Client: The target is RNA 2',3'-cyclic phosphodiesterase from Methylomonas: MKRLFFALWPDQNTLSACTTICKQLADCGKPVATNNLHVTLLFLGNINAQQQTELTLGAAKLRNIPTKLVLDRLEFWQKPKVLCLTPGAFDPNFLHFHAELTRIADQSGVITDSRPYRPHATLAKKARYKPDLSVKPVIWQSNGFCLAESLSSPSGVEYKILERWHDIDA

The starting minibinder is: SAEAEFAALFSSMSPKKRRKVLRKARQIEGYFFMLLGDDFLEDDEDFDELLLEVIDGYEELDEEDKEAVKLLMKVVKKAAQ

Modelled complex:
Amino acid sequence: MKRLFFALWPDQNTLSACTTICKQLADCGKPVATNNLHVTLLFLGNINAQQQTELTLGAAKLRNIPTKLVLDRLEFWQKPKVLCLTPGAFDPNFLHFHAELTRIADQSGVITDSRPYRPHATLAKKARYKPDLSVKPVIWQSNGFCLAESLSSPSGVEYKILERWHDIDA
Amino acid sequence: SAEAEFAALFSSMSPKKRRKVLRKARQIEGYFFMLLGDDFLEDDEDFDELLLEVIDGYEELDEEDKEAVKLLMKVVKKAAQ
């Protein structure tokens, strides 16, 4: 069993921009480790080898991969105590692609979260307040989308990219 | 142990109730993962507080279902370590 999810991982320019903002959040919360920054597309949970094979084959057939977000808002979500970058608007293809991933997961017997999908990047946790900070919009770009594994260790959570897909036309 | 307590409680449930518990637990796990990543698994003490404050529909569960979901989340946390 592996703990898996589909995600967008940042390219280097995106990572640099997010890291700059994360440093400014250190006084009001605990910044996310730079290697862990991502936008989750779909959380899968604990997945066996047959399910992983089916998910991988299904994911490889997908087209029109949404890899760009304009993250122009810094939001404080008070109940979970997180500071996130969110888009004021985003390509509706994100919702279609999330639905396609959800169908693939359902066909493999994976139970997923049925709540509406909200693309975002969490930058800090255990946040106490929203800082008085003007953020320059982050142009989030990724090189395709990934299947990633979540690994726990005594030193914290690590994410390992298992598969990456790009549009076939490229 | 949380595994033994969950197994006893879950085995006493109907197939419909088992599916309901698993679905709710998955929804809670997905919610916390979307917000926090797997760091939400770090502290058992904060776990119940987060469930009560952030999960729509959790308070509508009967007490047996709430207990089963809490136990399952503890089992998931141990398996992730």

Consultant: All structures and binding changes here are computational predictions, and none is measured.

Client: In the first trial, is predicted binding preserved, improved or reduced following M34Q?

Consultant: Improved, so the mutation enters the working design. Met34, in the binder's second helix, packs against the target's Thr40, Tyr117 and His120. Glutamine keeps the Thr40 contact and a backbone hydrogen bond to His120, but gives up the other packing. A polar side chain may suit this fairly polar patch, though the contacts alone don't explain the gain.

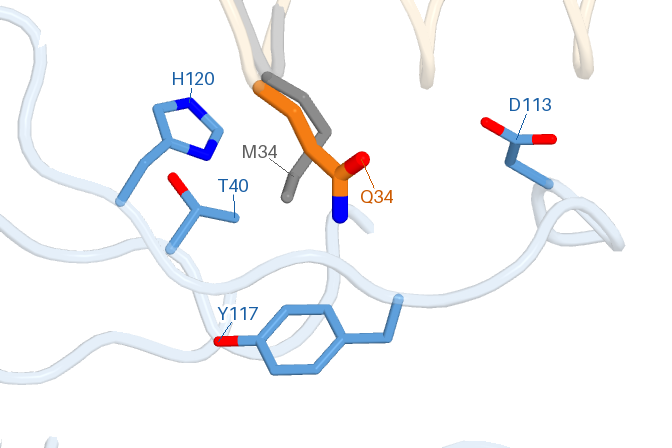
M34Q beside the target's Thr40, Asp113, Tyr117 and His120, with the old side chain gray, the new one orange and target residues blue. Only one of the repeated predictions is pictured each time, with dashes for its possible hydrogen bonds; only those that persist from model to model count as bonds in the text.

Client: How is modelled binding affected by L50F?

Consultant: Negatively, and we keep leucine. Leu50, in the binder's third helix, only grazes the target's Lys79. With phenylalanine, the prediction gives no reliable pose. The ring may be too bulky, but that is a guess.

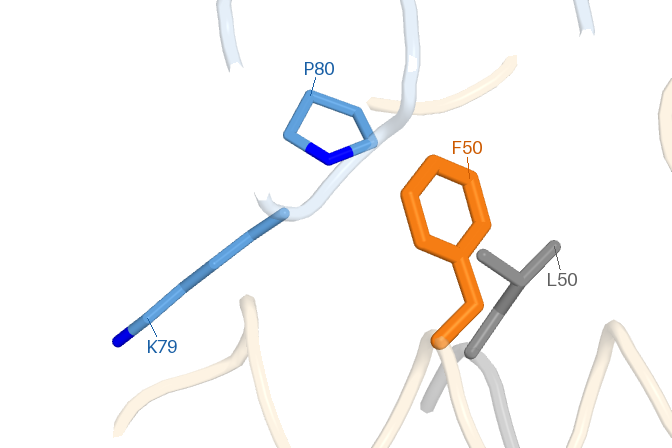
L50F laid onto the earlier design's pose, near the target's Lys79 and Pro80.

Client: Sort Y58E into one of three predicted bins: stronger binder, weaker binder or no change.

Consultant: Stronger binder, and it joins the working design. Tyr58, in a binder loop, has no consistent contact with the target. Glutamate forms a salt bridge with the target's Arg115, and that pairing of opposite charges plausibly drives the gain. The binder's Asp44 also picks up a salt bridge to the target's Lys126, while the binder's Leu36 loses a backbone hydrogen bond to the target's Lys125.

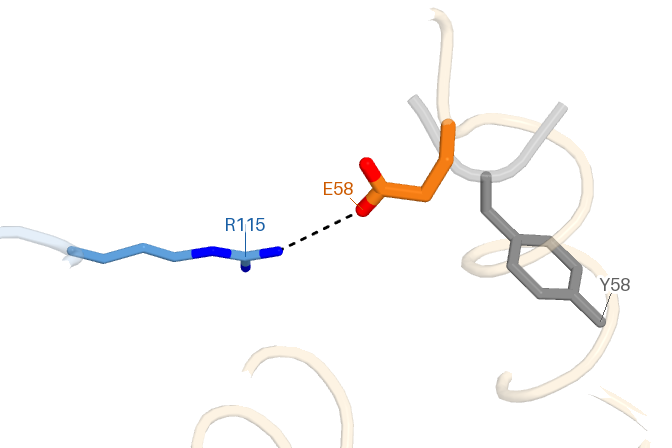
Y58E with the target's Arg115.

Client: How does E29T look for binding?

Consultant: Very poor: predicted binding deteriorates sharply, so glutamate stays. Glu29, in the binder's second helix, makes a salt bridge with the target's Arg3 and packs against its Phe43. Threonine, short and uncharged, loses the bridge and hardly reaches Phe43. The binder's Phe33 and Asp38 also lose their contacts with the target's Tyr159, suggesting that Glu29 steadies the surrounding interface.

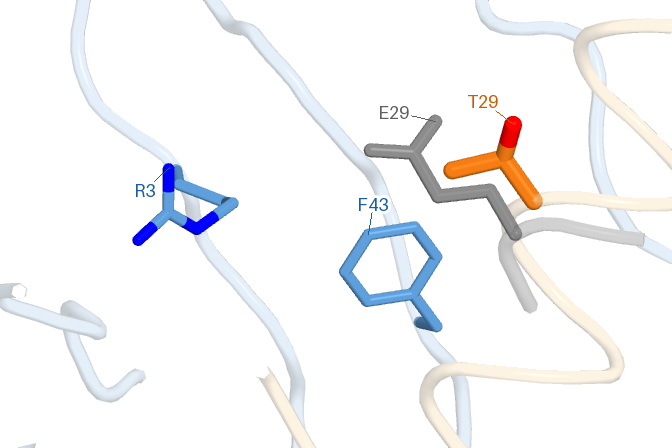
E29T with the target's Arg3 and Phe43.

Client: Categorise F47E by its prediction: affinity-enhancing, affinity-reducing or affinity-neutral.

Consultant: About affinity-neutral in the model, and it isn't adopted. Phe47, in the binder's third helix, rests against the target's Lys126. Glutamate could in principle pair with that lysine, but it makes no lasting contact. Meanwhile the binder's Arg26 gains packing on the target's Phe43 and hydrogen bonds to the target's backbone, which may offset the loss.

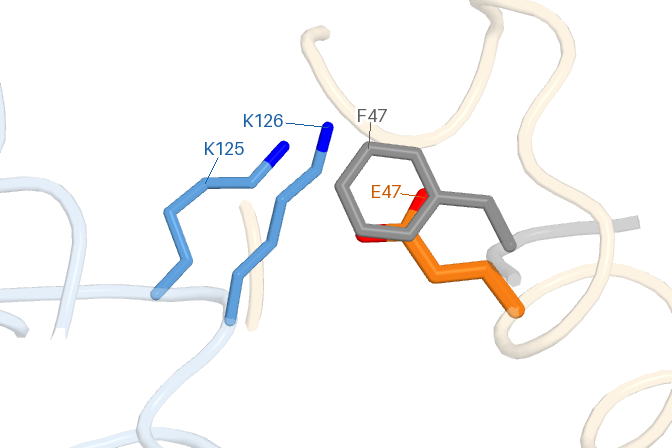
F47E near the target's Lys125 and Lys126.

Client: Is binding expected to be preserved, improved or reduced following E29I?

Consultant: Greatly reduced, so the working design stands. The variant has no dependable pose, leaving no new contacts to interpret. Like threonine, isoleucine cannot replace the charge that the binder's Glu29 offers the target's Arg3, which is a likely cause.

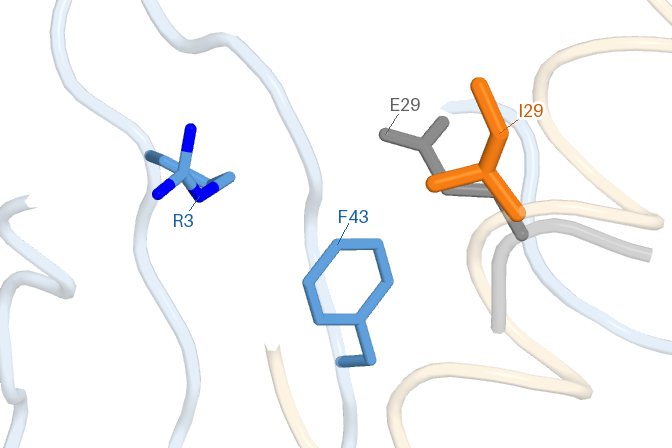
E29I with the target's Arg3 and Phe43.

Client: What does L72D do to predicted binding?

Consultant: It improves it greatly, and we carry it forward. Position 72 lies in the binder's fourth helix, where neither leucine nor aspartate makes steady contact with the target, so the contacts offer no explanation. Added negative charge might complement the target's lysines and arginines at a distance, or the binder's helices might settle differently. Both ideas are speculation.

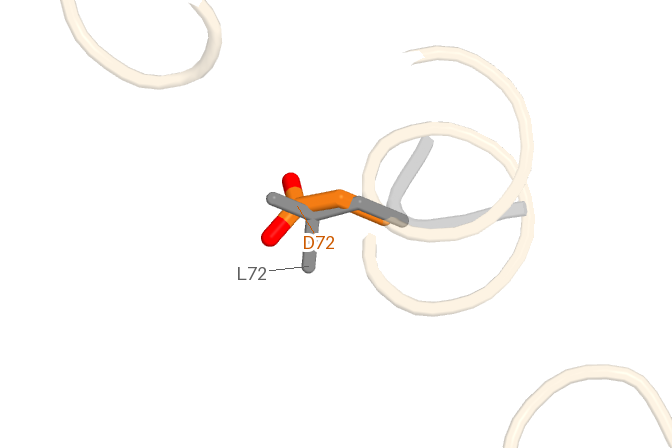
L72D, with no target residue close enough to be drawn.

Client: Which predicted bin takes M73L: stronger binder, weaker binder or no change?

Consultant: No real change, so methionine remains. This swaps one hydrophobic side chain for another in the binder's fourth helix, and neither engages the target. The binder's Asp38 loses its packing against the target's Arg3, at no evident cost.

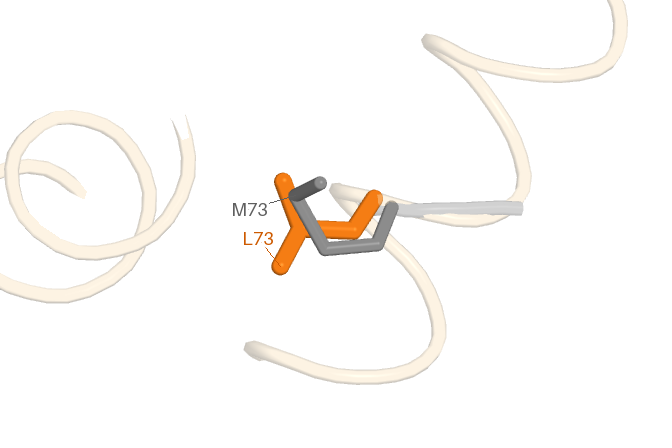
M73L, with no target residue near enough to be shown.

Client: How does F32M/F47Y look for binding?

Consultant: Promising: predicted binding improves, and both mutations enter the working design. Position 32, in the binder's second helix, has no stable target contact before or after. The binder's Phe47 by now only brushes the target's Pro80, while tyrosine lightly touches Pro80, Lys125 and Lys126.

Nearby, the binder's Glu42 gains a salt bridge to the target's Lys126, its Leu36 shifts from the target's Val82 to Pro80, and its Leu35 loses a backbone hydrogen bond to the target's Thr122. Tyrosine's hydroxyl may suit the lysine-rich surroundings, but the mutations arrive together, so neither can take the credit.

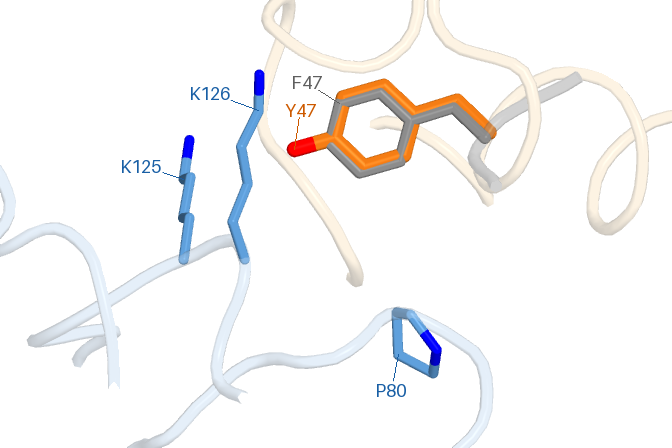
F47Y with the target's Pro80, Lys125 and Lys126.

Client: Is Q27Y predicted to be affinity-enhancing, affinity-reducing or affinity-neutral?

Consultant: Roughly affinity-neutral in the model, so we keep glutamine. Gln27, in the binder's second helix, packs against Asp113 in a target loop. Tyrosine instead lies against Ile111, Thr112 and Ser114 of that loop. However, the binder's Phe33 loses contact with the target's Tyr159, and its Gln34 with the target's Thr40. The gains and losses seem to cancel.

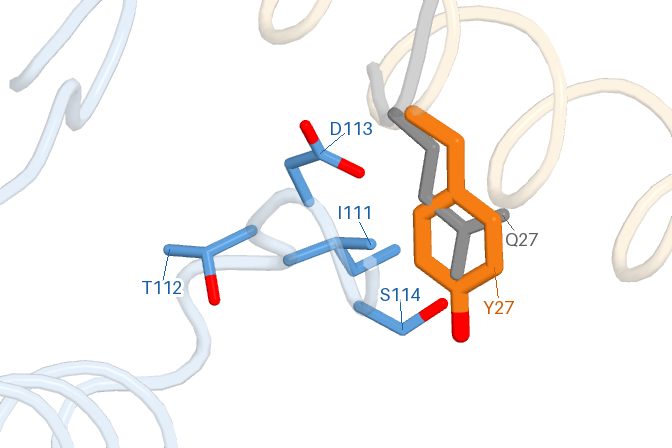
Q27Y with the target's Ile111, Thr112, Asp113 and Ser114.

Client: Following F33L, is modelled binding preserved, improved or reduced?

Consultant: Reduced by a large margin, and phenylalanine stays. Phe33, in the binder's second helix, packs against Phe5, Thr40, Phe43 and Tyr159, a largely aromatic patch on the target's strands. Leucine retains only Phe43. The binder's Glu29 and Gln34 also lose packing, and its Asp38 loses a backbone hydrogen bond to the target's Tyr159. Leucine is hydrophobic, but apparently lacks the reach and flat face to fill this site.

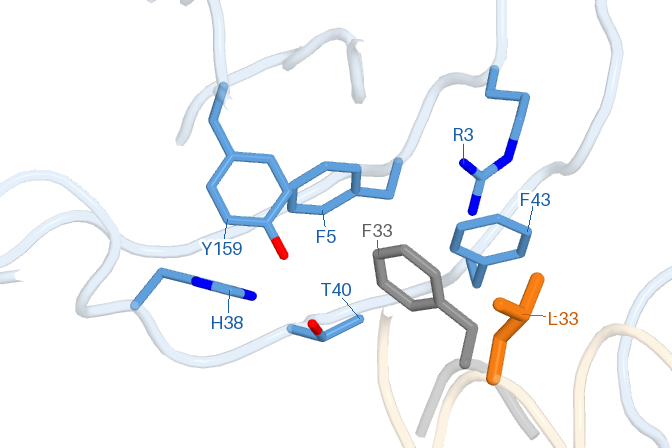
F33L with the target's Arg3, Phe5, His38, Thr40, Phe43 and Tyr159.

Client: How is predicted binding affected by L50G?

Consultant: Negatively, so it is set aside. In the current working design, the binder's Leu50 packs against the target's Lys79 and Pro80. Glycine has no side chain to do that, and it tends to destabilise helices. The salt bridge from the binder's Glu42 to the target's Lys126 disappears too. Since phenylalanine also fares worse, a medium-sized side chain seems to fit best.

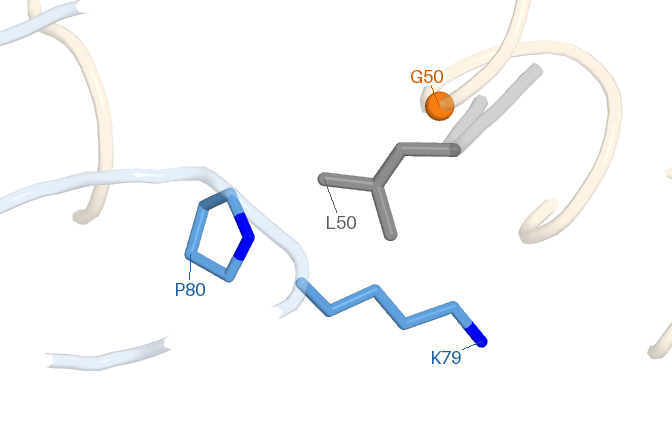
L50G with the target's Lys79 and Pro80.

Client: Sort F33M by its prediction: stronger binder, weaker binder or no change.

Consultant: A much weaker binder in the model, and the working design is unchanged. Like leucine, methionine keeps the target's Phe43 but loses Phe5, Thr40 and Tyr159. The neighbouring contacts from the binder's Gln34 to the target's Thr40, and from its Asp38 to the target's Tyr159, go again. A long, flexible chain appears to be no substitute for a ring.

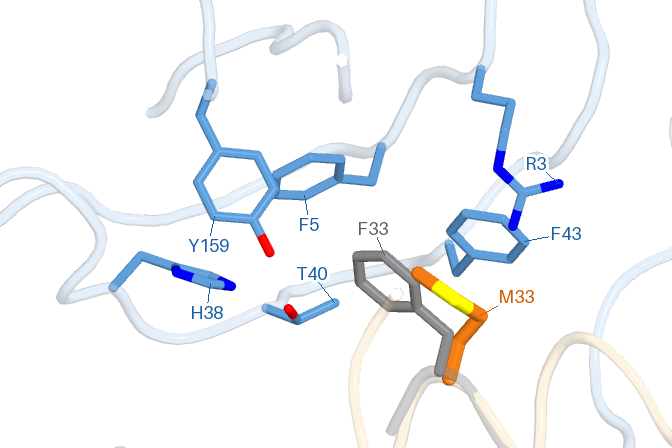
F33M with the target's Arg3, Phe5, His38, Thr40, Phe43 and Tyr159.

Client: How does F33Y/A80L look for binding?

Consultant: Poor: predicted binding deteriorates, and neither mutation is kept. The binder's Tyr33 holds on to the target's Phe5, Thr40 and Phe43 but loses Tyr159, and the binder's Gln34 comes away from Thr40. In the binder's fourth helix, Ala80 makes a backbone hydrogen bond to the target's Ser152, which gives way to packing with leucine. The drop is milder than with F33L or F33M, consistent with the value of a ring, but either mutation could be responsible for it.

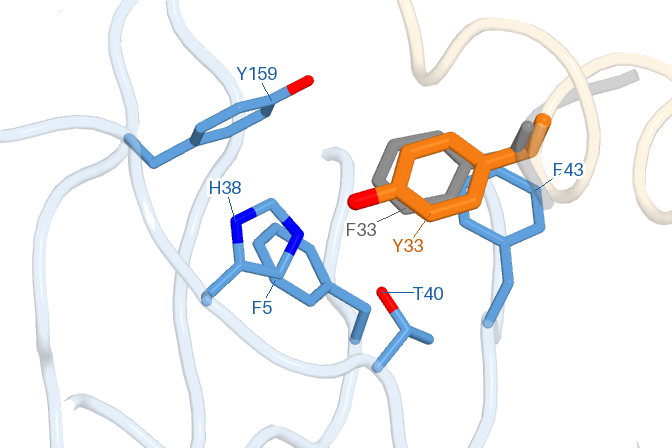
F33Y with the target's Phe5, His38, Thr40, Phe43 and Tyr159.

Client: Categorise the predicted effect of E29L: affinity-enhancing, affinity-reducing or affinity-neutral.

Consultant: Strongly affinity-reducing in the model, so we retain glutamate. Leucine still packs against the target's Phe43, but the salt bridge to its Arg3 is gone. The binder's Phe33 and Asp38 lose the target's Tyr159, and its Gln34 loses the target's Thr40. With threonine, isoleucine and leucine all faring badly, the missing charge is the likeliest common cause.

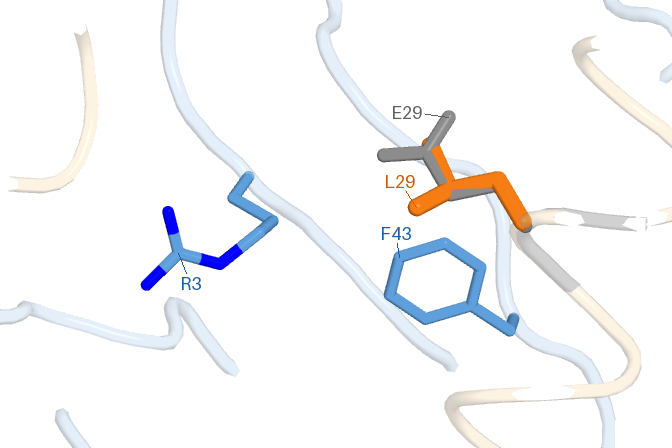
E29L with the target's Arg3 and Phe43.

Client: Which design comes out best overall?

Consultant: The one carrying F32M/M34Q/F47Y/Y58E/L72D, which has a confidently modelled interface and is predicted to bind far better than the start: SAEAEFAALFSSMSPKKRRKVLRKARQIEGYMFQLLGDDFLEDDEDYDELLLEVIDGEEELDEEDKEAVKLDMKVVKKAAQ

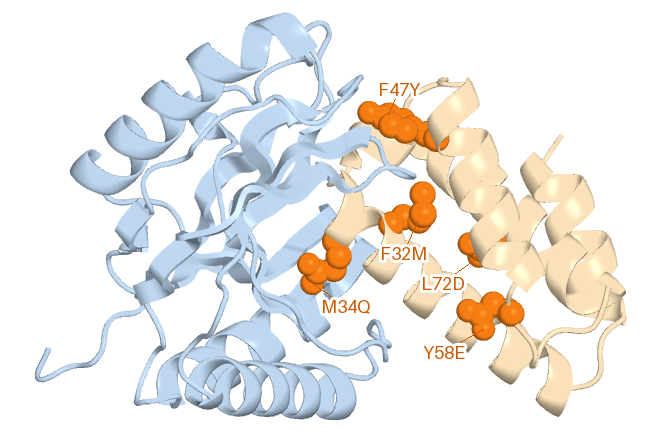
The final complex, with the target pale blue, the binder pale orange and side chains that differ from the start as orange spheres.

Client: What does this target want from a binder?

Consultant: The predictions favor a core built on the binder's second helix, with phenylalanine at 33 against the target's Phe5, Thr40, Phe43 and Tyr159, and glutamate at 29 paired with its Arg3. They prefer glutamine to methionine at binder position 34, and leucine at 50 against the target's Lys79 and Pro80.

Around that core, they favor acidic side chains that reach the target's basic ones, as the binder's Glu58 does with Arg115. In the final model, the binder's Asp38 also pairs with the target's Arg3, Asp39 with Lys125, Glu42 and Asp44 with Lys126, Asp46 with Lys81, and Glu53 with Lys79, though no trial tests these acids individually. Aspartate at binder position 72 is strongly favored for unclear reasons, and Met32 and Tyr47 are supported only as a pair.

Binder positions 27, 47 and 73 tolerate the single swaps tried. The predictions argue against uncharged replacements at 29, non-aromatic ones at 33, and either glycine or a bulky ring at 50.